# Designing a minibinder for adenylyl-sulfate kinase

The target is a bacterial adenylyl-sulfate kinase.

Target sequence: MVVWLIGLSGSGKTTLANEIVKNINKKNRNTILIDGDMIREIFNNDLGYSMDDRLLNAQRICQLGKLLDKQGVNVVCAILSIFPETRAWNRENIENYYEVYIDTPIEVLIERDSKGLYSKFKRGEISDVAGMDIKFPIPNKADLVIKNISSKKAFLKFSKPIIDKILES

Starting binder sequence: SAKKALKALKKALKDLSKLIKKTKNKQSKKLAKKIKNFVKKSLKGPSKDMSEKEKKEFYKLLAGVVKLVIKNFSKNN

Co-folded model of the target and the binder:
Amino acid sequence: MVVWLIGLSGSGKTTLANEIVKNINKKNRNTILIDGDMIREIFNNDLGYSMDDRLLNAQRICQLGKLLDKQGVNVVCAILSIFPETRAWNRENIENYYEVYIDTPIEVLIERDSKGLYSKFKRGEISDVAGMDIKFPIPNKADLVIKNISSKKAFLKFSKPIIDKILES
Amino acid sequence: SAKKALKALKKALKDLSKLIKKTKNKQSKKLAKKIKNFVKKSLKGPSKDMSEKEKKEFYKLLAGVVKLVIKNFSKNN
């Protein structure tokens, strides 16, 4: 199964993905974590952050997910996912696809600013931040929508229904 | 260059073979062997109609599969 955890930077997608993979691998040792930084590193940072390069990076993740799913490997992807066409491709081309949207309002992300990303953008130190100067197309066909607006403990409880979904596949 | 990407893929396959020898968990070892065999089979079949750019990306994608397996399974033993 391919689990596509979609969210803005700081939404908790990587934290939730790590919780899912940690717990499922205690029972079944065939689940792989993918995040955006891991994929860029694995491809030797050969892509930049232009829209064309971001699309190629997203397509790589889609194809890796399909190939691994076909081999009986579960994949949990913690993905920014700014390209609705790649989500549509996944729904059409990946047999066991489960889409999760982590809906953390941009105002909450700016206030939390857990990685310092939004402050750096506001100071002009960086550009090309999704939800700021790059549009983030909100998923409208997600199988599960999660609000990360309360405690970390409450948020991580959403790993349970996702793990159950992977184990049923 | 597609030739450079192919060389990197072959190196990744050698590293996966070393990992398989060291892997103690039966499920992880069986899956790593399955992925290795899949990548080796896929390597024989790139389309002759693929451009140099398409071949380069194809080899990088296969190397990506191998590196993901190495990264995730090396932590288990």

All structures and outcomes here are computed predictions, plausible but untested by experiment.

## The hydrophobic face and its borders

Q: Binder Leu31 rests against target Asn30 and Val73, Phe38 against target Leu67 and Gln71, and Leu61 against target Gln63, Leu64 and Leu67. How would the binder fare with leucine 31 to serine, phenylalanine 38 to isoleucine and leucine 61 to methionine?

A: Likely far worse, so the starting design remains the template. Ser31 only grazes target Asn30, Ile38 keeps just target Gln71, and Met61 trades target Leu67 for Phe43 and Arg60. A polar serine near target Val73 or a flexible methionine may be costly, but their effects cannot be separated.

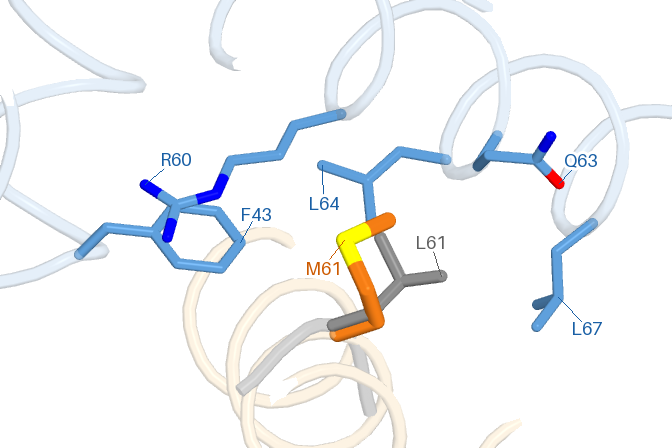
Leucine 61 (gray) to methionine (orange), with target Phe43, Arg60, Gln63, Leu64 and Leu67 in blue. Each close-up shows one of several predicted models, with close polar atoms joined by dashes; the description keeps to bonds found in a majority of the models.

Q: Binder Phe38 and Leu61 share target Leu67, while Asn76 has no stable partner. Do phenylalanine 38 to glutamate, leucine 61 to isoleucine and asparagine 76 to glutamine make the binder stickier?

A: Yes, it is predicted to be stickier, and this design becomes the template. Glu38 lies against target Gln71, Ile61 against target Phe43, Arg60 and Gln63, and Gln76 reaches target Arg29, adding a backbone hydrogen bond. The new contacts may outweigh those lost with target Leu67, though no single mutation can take the credit.

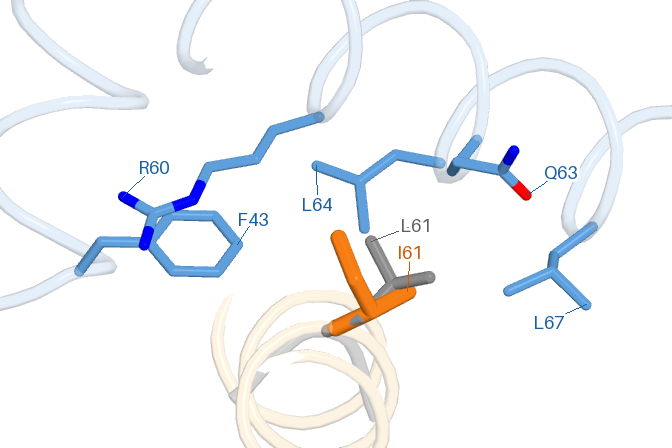
Leucine 61 to isoleucine, beside target Phe43, Arg60 and Gln63.

Q: Binder Glu57 forms a salt bridge with target Arg60, Ile61 sits against target Phe43, and Lys71 touches target Met38 while pairing with Glu41. Do glutamate 57 to isoleucine, isoleucine 61 to methionine and lysine 71 to tyrosine give the target a stronger partner?

A: No, the prediction is a weaker one. Both salt bridges disappear, although Tyr71 keeps target Met38 and Met61 adds target Leu64. Methionine again appears in a poorer design, suggesting that the stiffer isoleucine suits this site better.

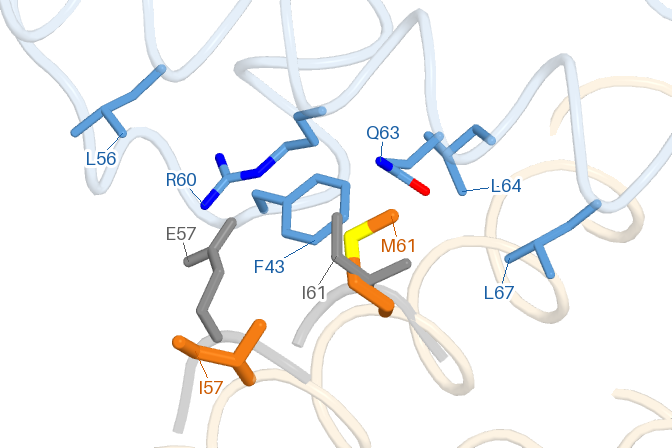
Isoleucine 61 to methionine and glutamate 57 to isoleucine, near target Phe43, Arg60 and Leu64.

Q: Binder Leu31 contacts target Asn30 and Val73, Lys67 contacts target Ile42, and binder Leu68 nestles among target Ile32, Ile34 and Met38. Is affinity gained or lost with leucine 31 to methionine, lysine 67 to glutamine and leucine 68 to glutamate?

A: Predicted affinity falls sharply, and the binder cannot be placed reliably on the target. Glu68 is the likeliest cause, since burying a charge among hydrophobic side chains strips away its water without compensation.

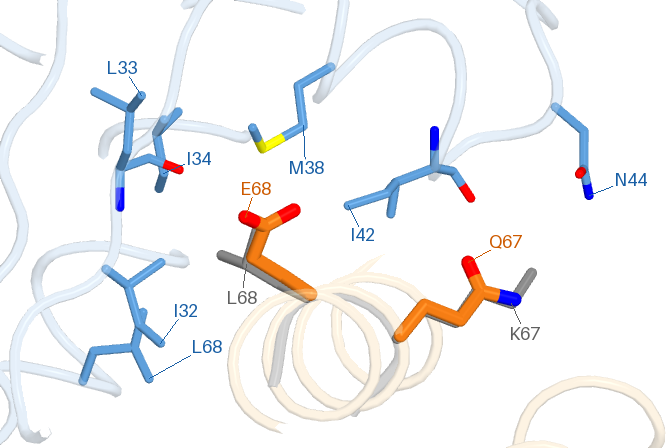
Leucine 68 to glutamate and lysine 67 to glutamine, laid onto the template's pose near target Ile32, Ile34, Met38 and Ile42.

## Polar and charged contacts

Q: Binder Gln27 hydrogen-bonds to target Asn28 and the Arg29 backbone, Glu38 touches target Gln71, and Lys71 pairs with target Glu41. How would glutamine 27 to aspartate, glutamate 38 to leucine and lysine 71 to tyrosine compare with the template?

A: Likely on par, and the template is kept. Asp27 touches target Arg29 without those hydrogen bonds, and Tyr71 gives up the salt bridge. Leu38 reaches target Leu67, so added hydrophobic contact may offset the polar losses.

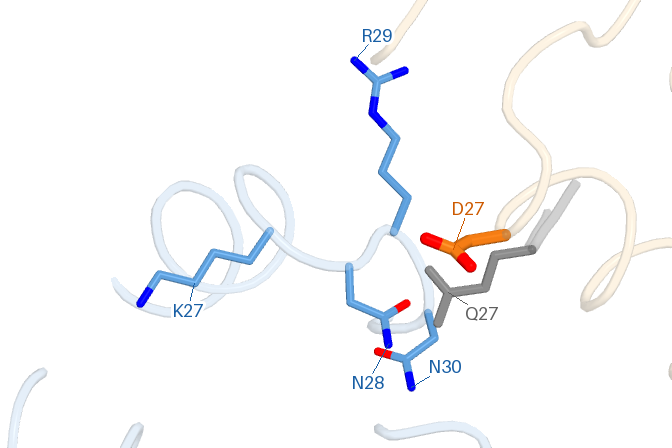
Glutamine 27 to aspartate, beside target Asn28, Arg29 and Asn30.

Q: Binder Glu57 and Ile61 both engage target Arg60, and Val65 lies on target Leu64 and Leu67. Do glutamate 57 to lysine, isoleucine 61 to arginine and valine 65 to isoleucine make the binder stickier?

A: No, it is modelled as much less sticky. Lys57 finds no partner, Arg61 touches only target Gln63 and Leu67, and Ile65 keeps valine's contacts. Arginine probably fits poorly because it abandons target Phe43 and brings positive charge near target Arg60.

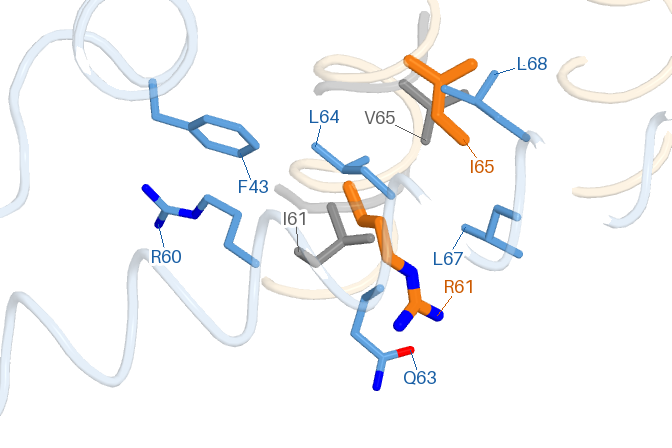
Isoleucine 61 to arginine and valine 65 to isoleucine, with target Phe43, Arg60, Leu64 and Leu67.

Q: Binder Lys60 pairs with target Asp46 and, like Ile61, leans on target Phe43, while Glu57 pairs with target Arg60. Do glutamate 57 to glutamine, lysine 60 to serine and isoleucine 61 to arginine yield a stronger partner?

A: No, a far weaker one is expected. Both salt bridges are gone, Ser60 scarcely reaches target Phe43, and Arg61 retains only target Gln63. Another large drop with Arg61 suggests that target Phe43 needs a hydrophobic neighbor, though losing Lys60 may also matter.

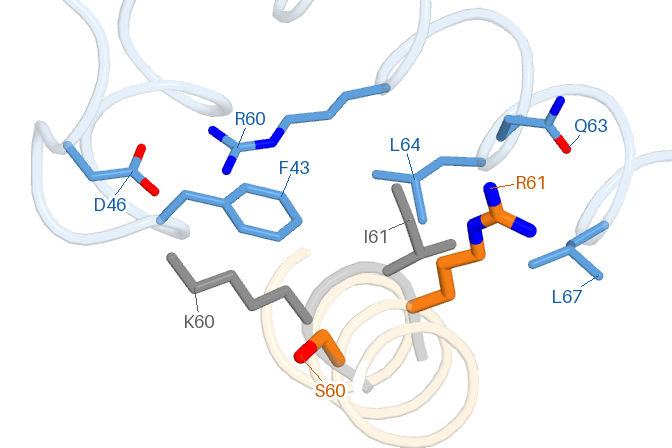
Isoleucine 61 to arginine and lysine 60 to serine, near target Phe43, Asp46 and Arg60.

Q: Binder Glu38 meets target Gln71, Glu57 meets target Arg60, and Asn72 meets target Ile32. Does a design with glutamate 38 to proline, glutamate 57 to methionine and asparagine 72 to lysine gain or lose affinity?

A: It suffers a large predicted loss, with no dependable bound arrangement. Proline may disrupt the binder's second helix, and lysine may sit badly against the nonpolar target Ile32, but there are no contacts to confirm either idea.

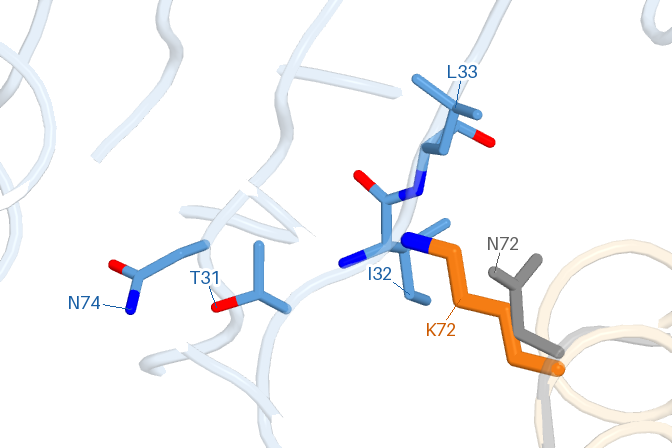
Asparagine 72 to lysine, superimposed on the template's pose beside target Thr31, Ile32 and Leu33.

## The target's Arg29 loop and nearby strand

Q: Binder Gln27 hydrogen-bonds to target Asn28 and Arg29, Ser28 brushes target Arg29, and Lys55 makes no lasting contact. How would the binder fare with glutamine 27 to asparagine, serine 28 to leucine and lysine 55 to isoleucine?

A: Likely level with the template, which stays. The shorter Asn27 loses the hydrogen bonds, Leu28 settles against target Asn30, and Ile55 remains out of contact. The leucine's packing may make up for the missing bonds.

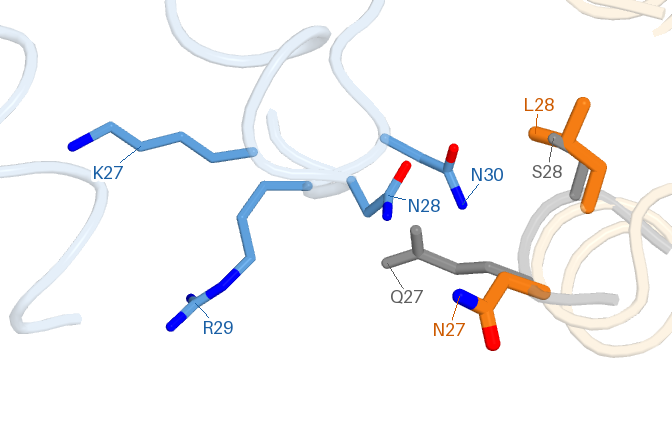
Glutamine 27 to asparagine and serine 28 to leucine, facing target Asn28, Arg29 and Asn30.

Q: Binder Asn25 skims target Arg29, Ile35 presses on target Gln71, and Val69 lightly touches target Ile32 and Leu68. Do asparagine 25 to glutamine, isoleucine 35 to leucine and valine 69 to leucine make it stickier?

A: No, it is predicted to be less sticky. Gln25 loses contact, Leu35 adds target Val73, and Leu69 only grazes target Ile32. Binder Lys34 leaves target Gln71 and binder Gln76 loses its hydrogen bond, so the altered shapes may shift how the helices sit.

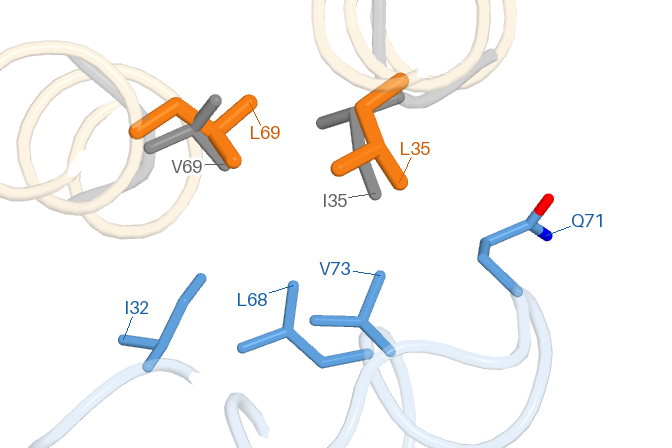
Isoleucine 35 to leucine and valine 69 to leucine, with target Ile32, Leu68, Gln71 and Val73.

Q: Binder Glu38 touches target Gln71, Val69 borders target Ile32 and Leu68, and Gln76 holds target Arg29. Is affinity gained or lost with glutamate 38 to aspartate, valine 69 to alanine and glutamine 76 to leucine?

A: Computed affinity drops. Asp38 hydrogen-bonds to target Gln71, Leu76 preserves the hold on target Arg29, and Ala69 no longer reaches the target. Alanine may leave a gap, but with hydrogen bonds being gained, the contacts do not readily explain the result.

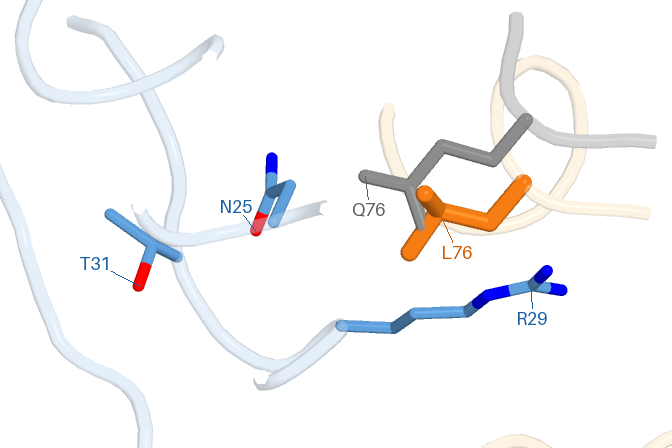
Glutamine 76 to leucine, near target Asn25, Arg29 and Thr31.

## The target's leucine patch and its surroundings

Q: Binder Leu31 lies on target Asn30 and Val73, Glu57 pairs with target Arg60, and Val65 covers target Leu64 and Leu67. Do leucine 31 to alanine, glutamate 57 to lysine and valine 65 to leucine give the target a stronger partner?

A: Yes, a stronger one is predicted, and all three mutations enter the template. Leu65 spans target Leu64, Leu67 and Leu68, and binder Phe73 gains target Asn30. Ala31 keeps only faint contacts and Lys57 has none, so fuller coverage of the leucine patch is the plausible, though not isolated, cause.

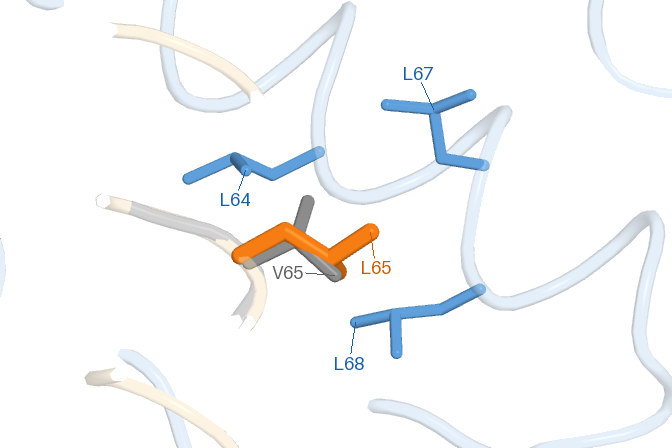
Valine 65 to leucine, against target Leu64, Leu67 and Leu68.

Q: Binder Ser28 now hydrogen-bonds to the target Arg29 backbone, Lys34 grazes target Gln71, and Lys57 is unpaired. How would serine 28 to leucine, lysine 34 to arginine and lysine 57 to glutamate fare?

A: Likely about the same, so none is carried forward. Leu28 touches target Asn30, Arg34 bonds to the target Gln71 backbone, and Glu57 restores the salt bridge with target Arg60. A loosened grip on target Arg29 may cancel these gains.

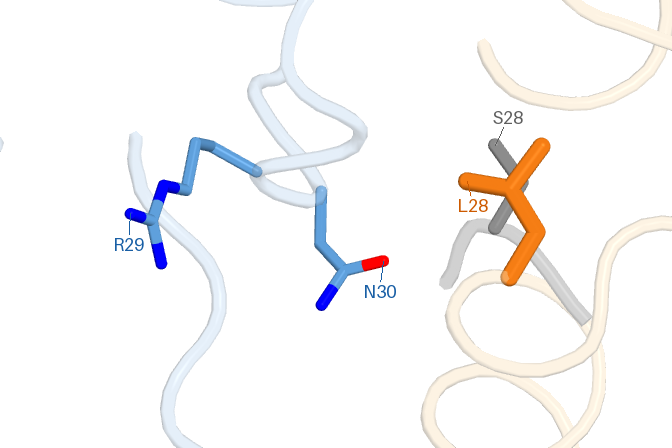
Serine 28 to leucine, beside target Arg29 and Asn30.

Q: Binder Gln27 touches target Asn28 and bonds to the Arg29 backbone. Binder Gly64 just meets target Ile42, Phe43 and Leu64, and Val69 skims target Ile32 and Leu68. Do glutamine 27 to asparagine, glycine 64 to alanine and valine 69 to threonine make the binder stickier?

A: No, it is expected to be less sticky. Asn27 bonds to the target Asn28 backbone, Ala64 presses on target Phe43, and Thr69 loses target Leu68. The added methyl at 64 may crowd a close approach, or polar threonine may suit its hydrophobic surroundings poorly.

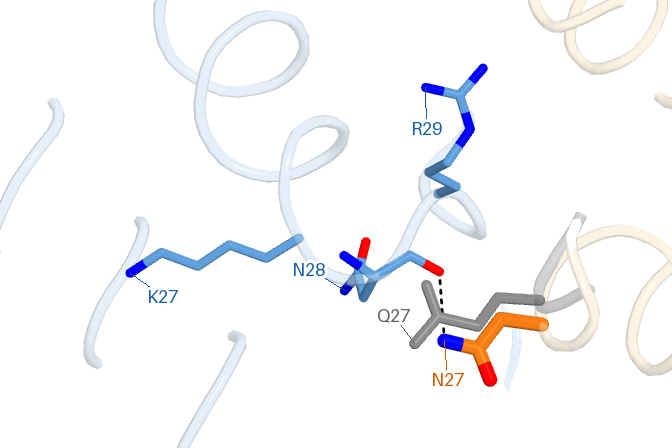
Glutamine 27 to asparagine, with target Lys27, Asn28 and Arg29.

Q: Binder Gln27 engages target Asn28 and Arg29, whereas Met50 and Lys57 have no regular partners. Do glutamine 27 to asparagine, methionine 50 to leucine and lysine 57 to glutamate produce a stronger partner?

A: No, the modelled partner is equivalent, and the template stands. Asn27 hydrogen-bonds with target Asn28 and Asn30, Leu50 stays clear, and Glu57 pairs with target Arg60, apparently to little benefit. Asn27 seems tolerated, which points to Ala64 or Thr69 for the previous decline.

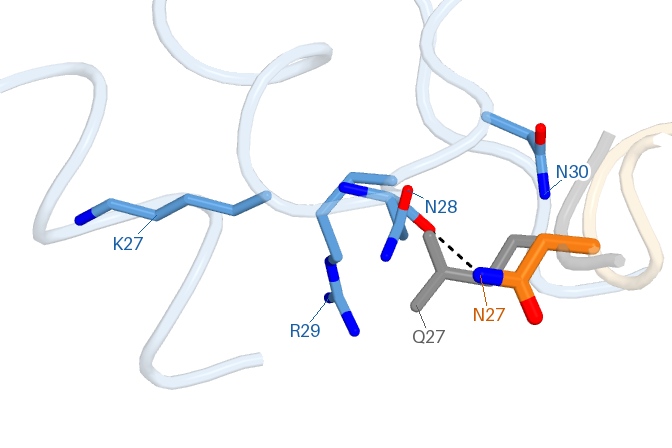
Glutamine 27 to asparagine, alongside target Asn28, Arg29 and Asn30.

Q: Binder Gln27 holds target Asn28 and Arg29, Gly64 lies close to target Phe43, and Gln76 brushes target Asn25, Arg29 and Thr31. Does affinity rise or fall with glutamine 27 to phenylalanine, glycine 64 to threonine and glutamine 76 to methionine?

A: Predicted affinity falls steeply, and no trustworthy complex emerges. A branched threonine may not fit where glycine sat, in keeping with the Ala64 design. Phenylalanine also cannot make glutamine's side-chain hydrogen bonds.

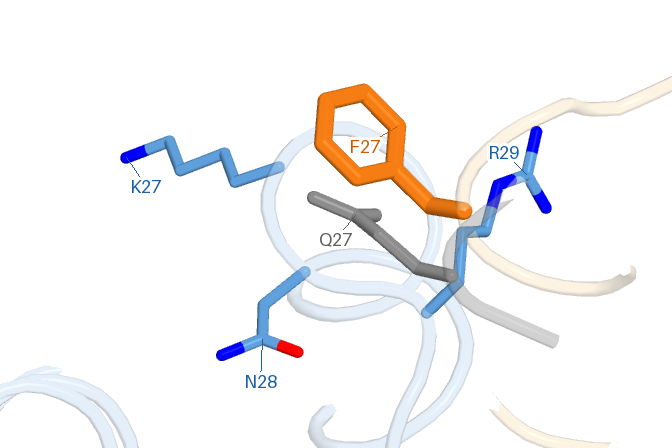
Glutamine 27 to phenylalanine, overlaid on the template's pose near target Lys27, Asn28 and Arg29.

## The whole interface

The best design differs from the start by Ala31, Glu38, Lys57, Ile61, Leu65 and Gln76.

Its sequence: SAKKALKALKKALKDLSKLIKKTKNKQSKKAAKKIKNEVKKSLKGPSKDMSEKEKKKFYKILAGLVKLVIKNFSKQN

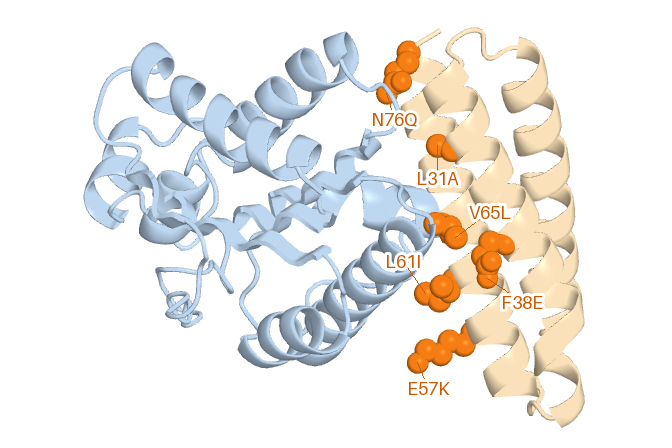
The final complex, with the target pale blue, the binder pale orange and side chains that differ from the start as orange spheres.

The predictions favor a hydrophobic stripe along the binder's third helix: isoleucine at 61 against target Phe43, leucine at 65 across target Leu64, Leu67 and Leu68, and leucine at 68 among target Ile32, Ile34 and Ile42. They also favor keeping binder Gly64 and Val69.

Around this stripe, the favored design has polar partners: binder Lys60 for target Asp46, Lys71 for target Glu41, Asn72 for the target Leu33 backbone and Glu38 for target Gln71. Binder position 27 accepts several polar residues, and the salt bridge from 57 appears dispensable.

Designs are predicted to fare worse with a charge at binder position 61 or 68, methionine at 61, a side chain at 64, or proline at 38 together with lysine at 72. Because the mutations come in groups, each of these preferences is an inference.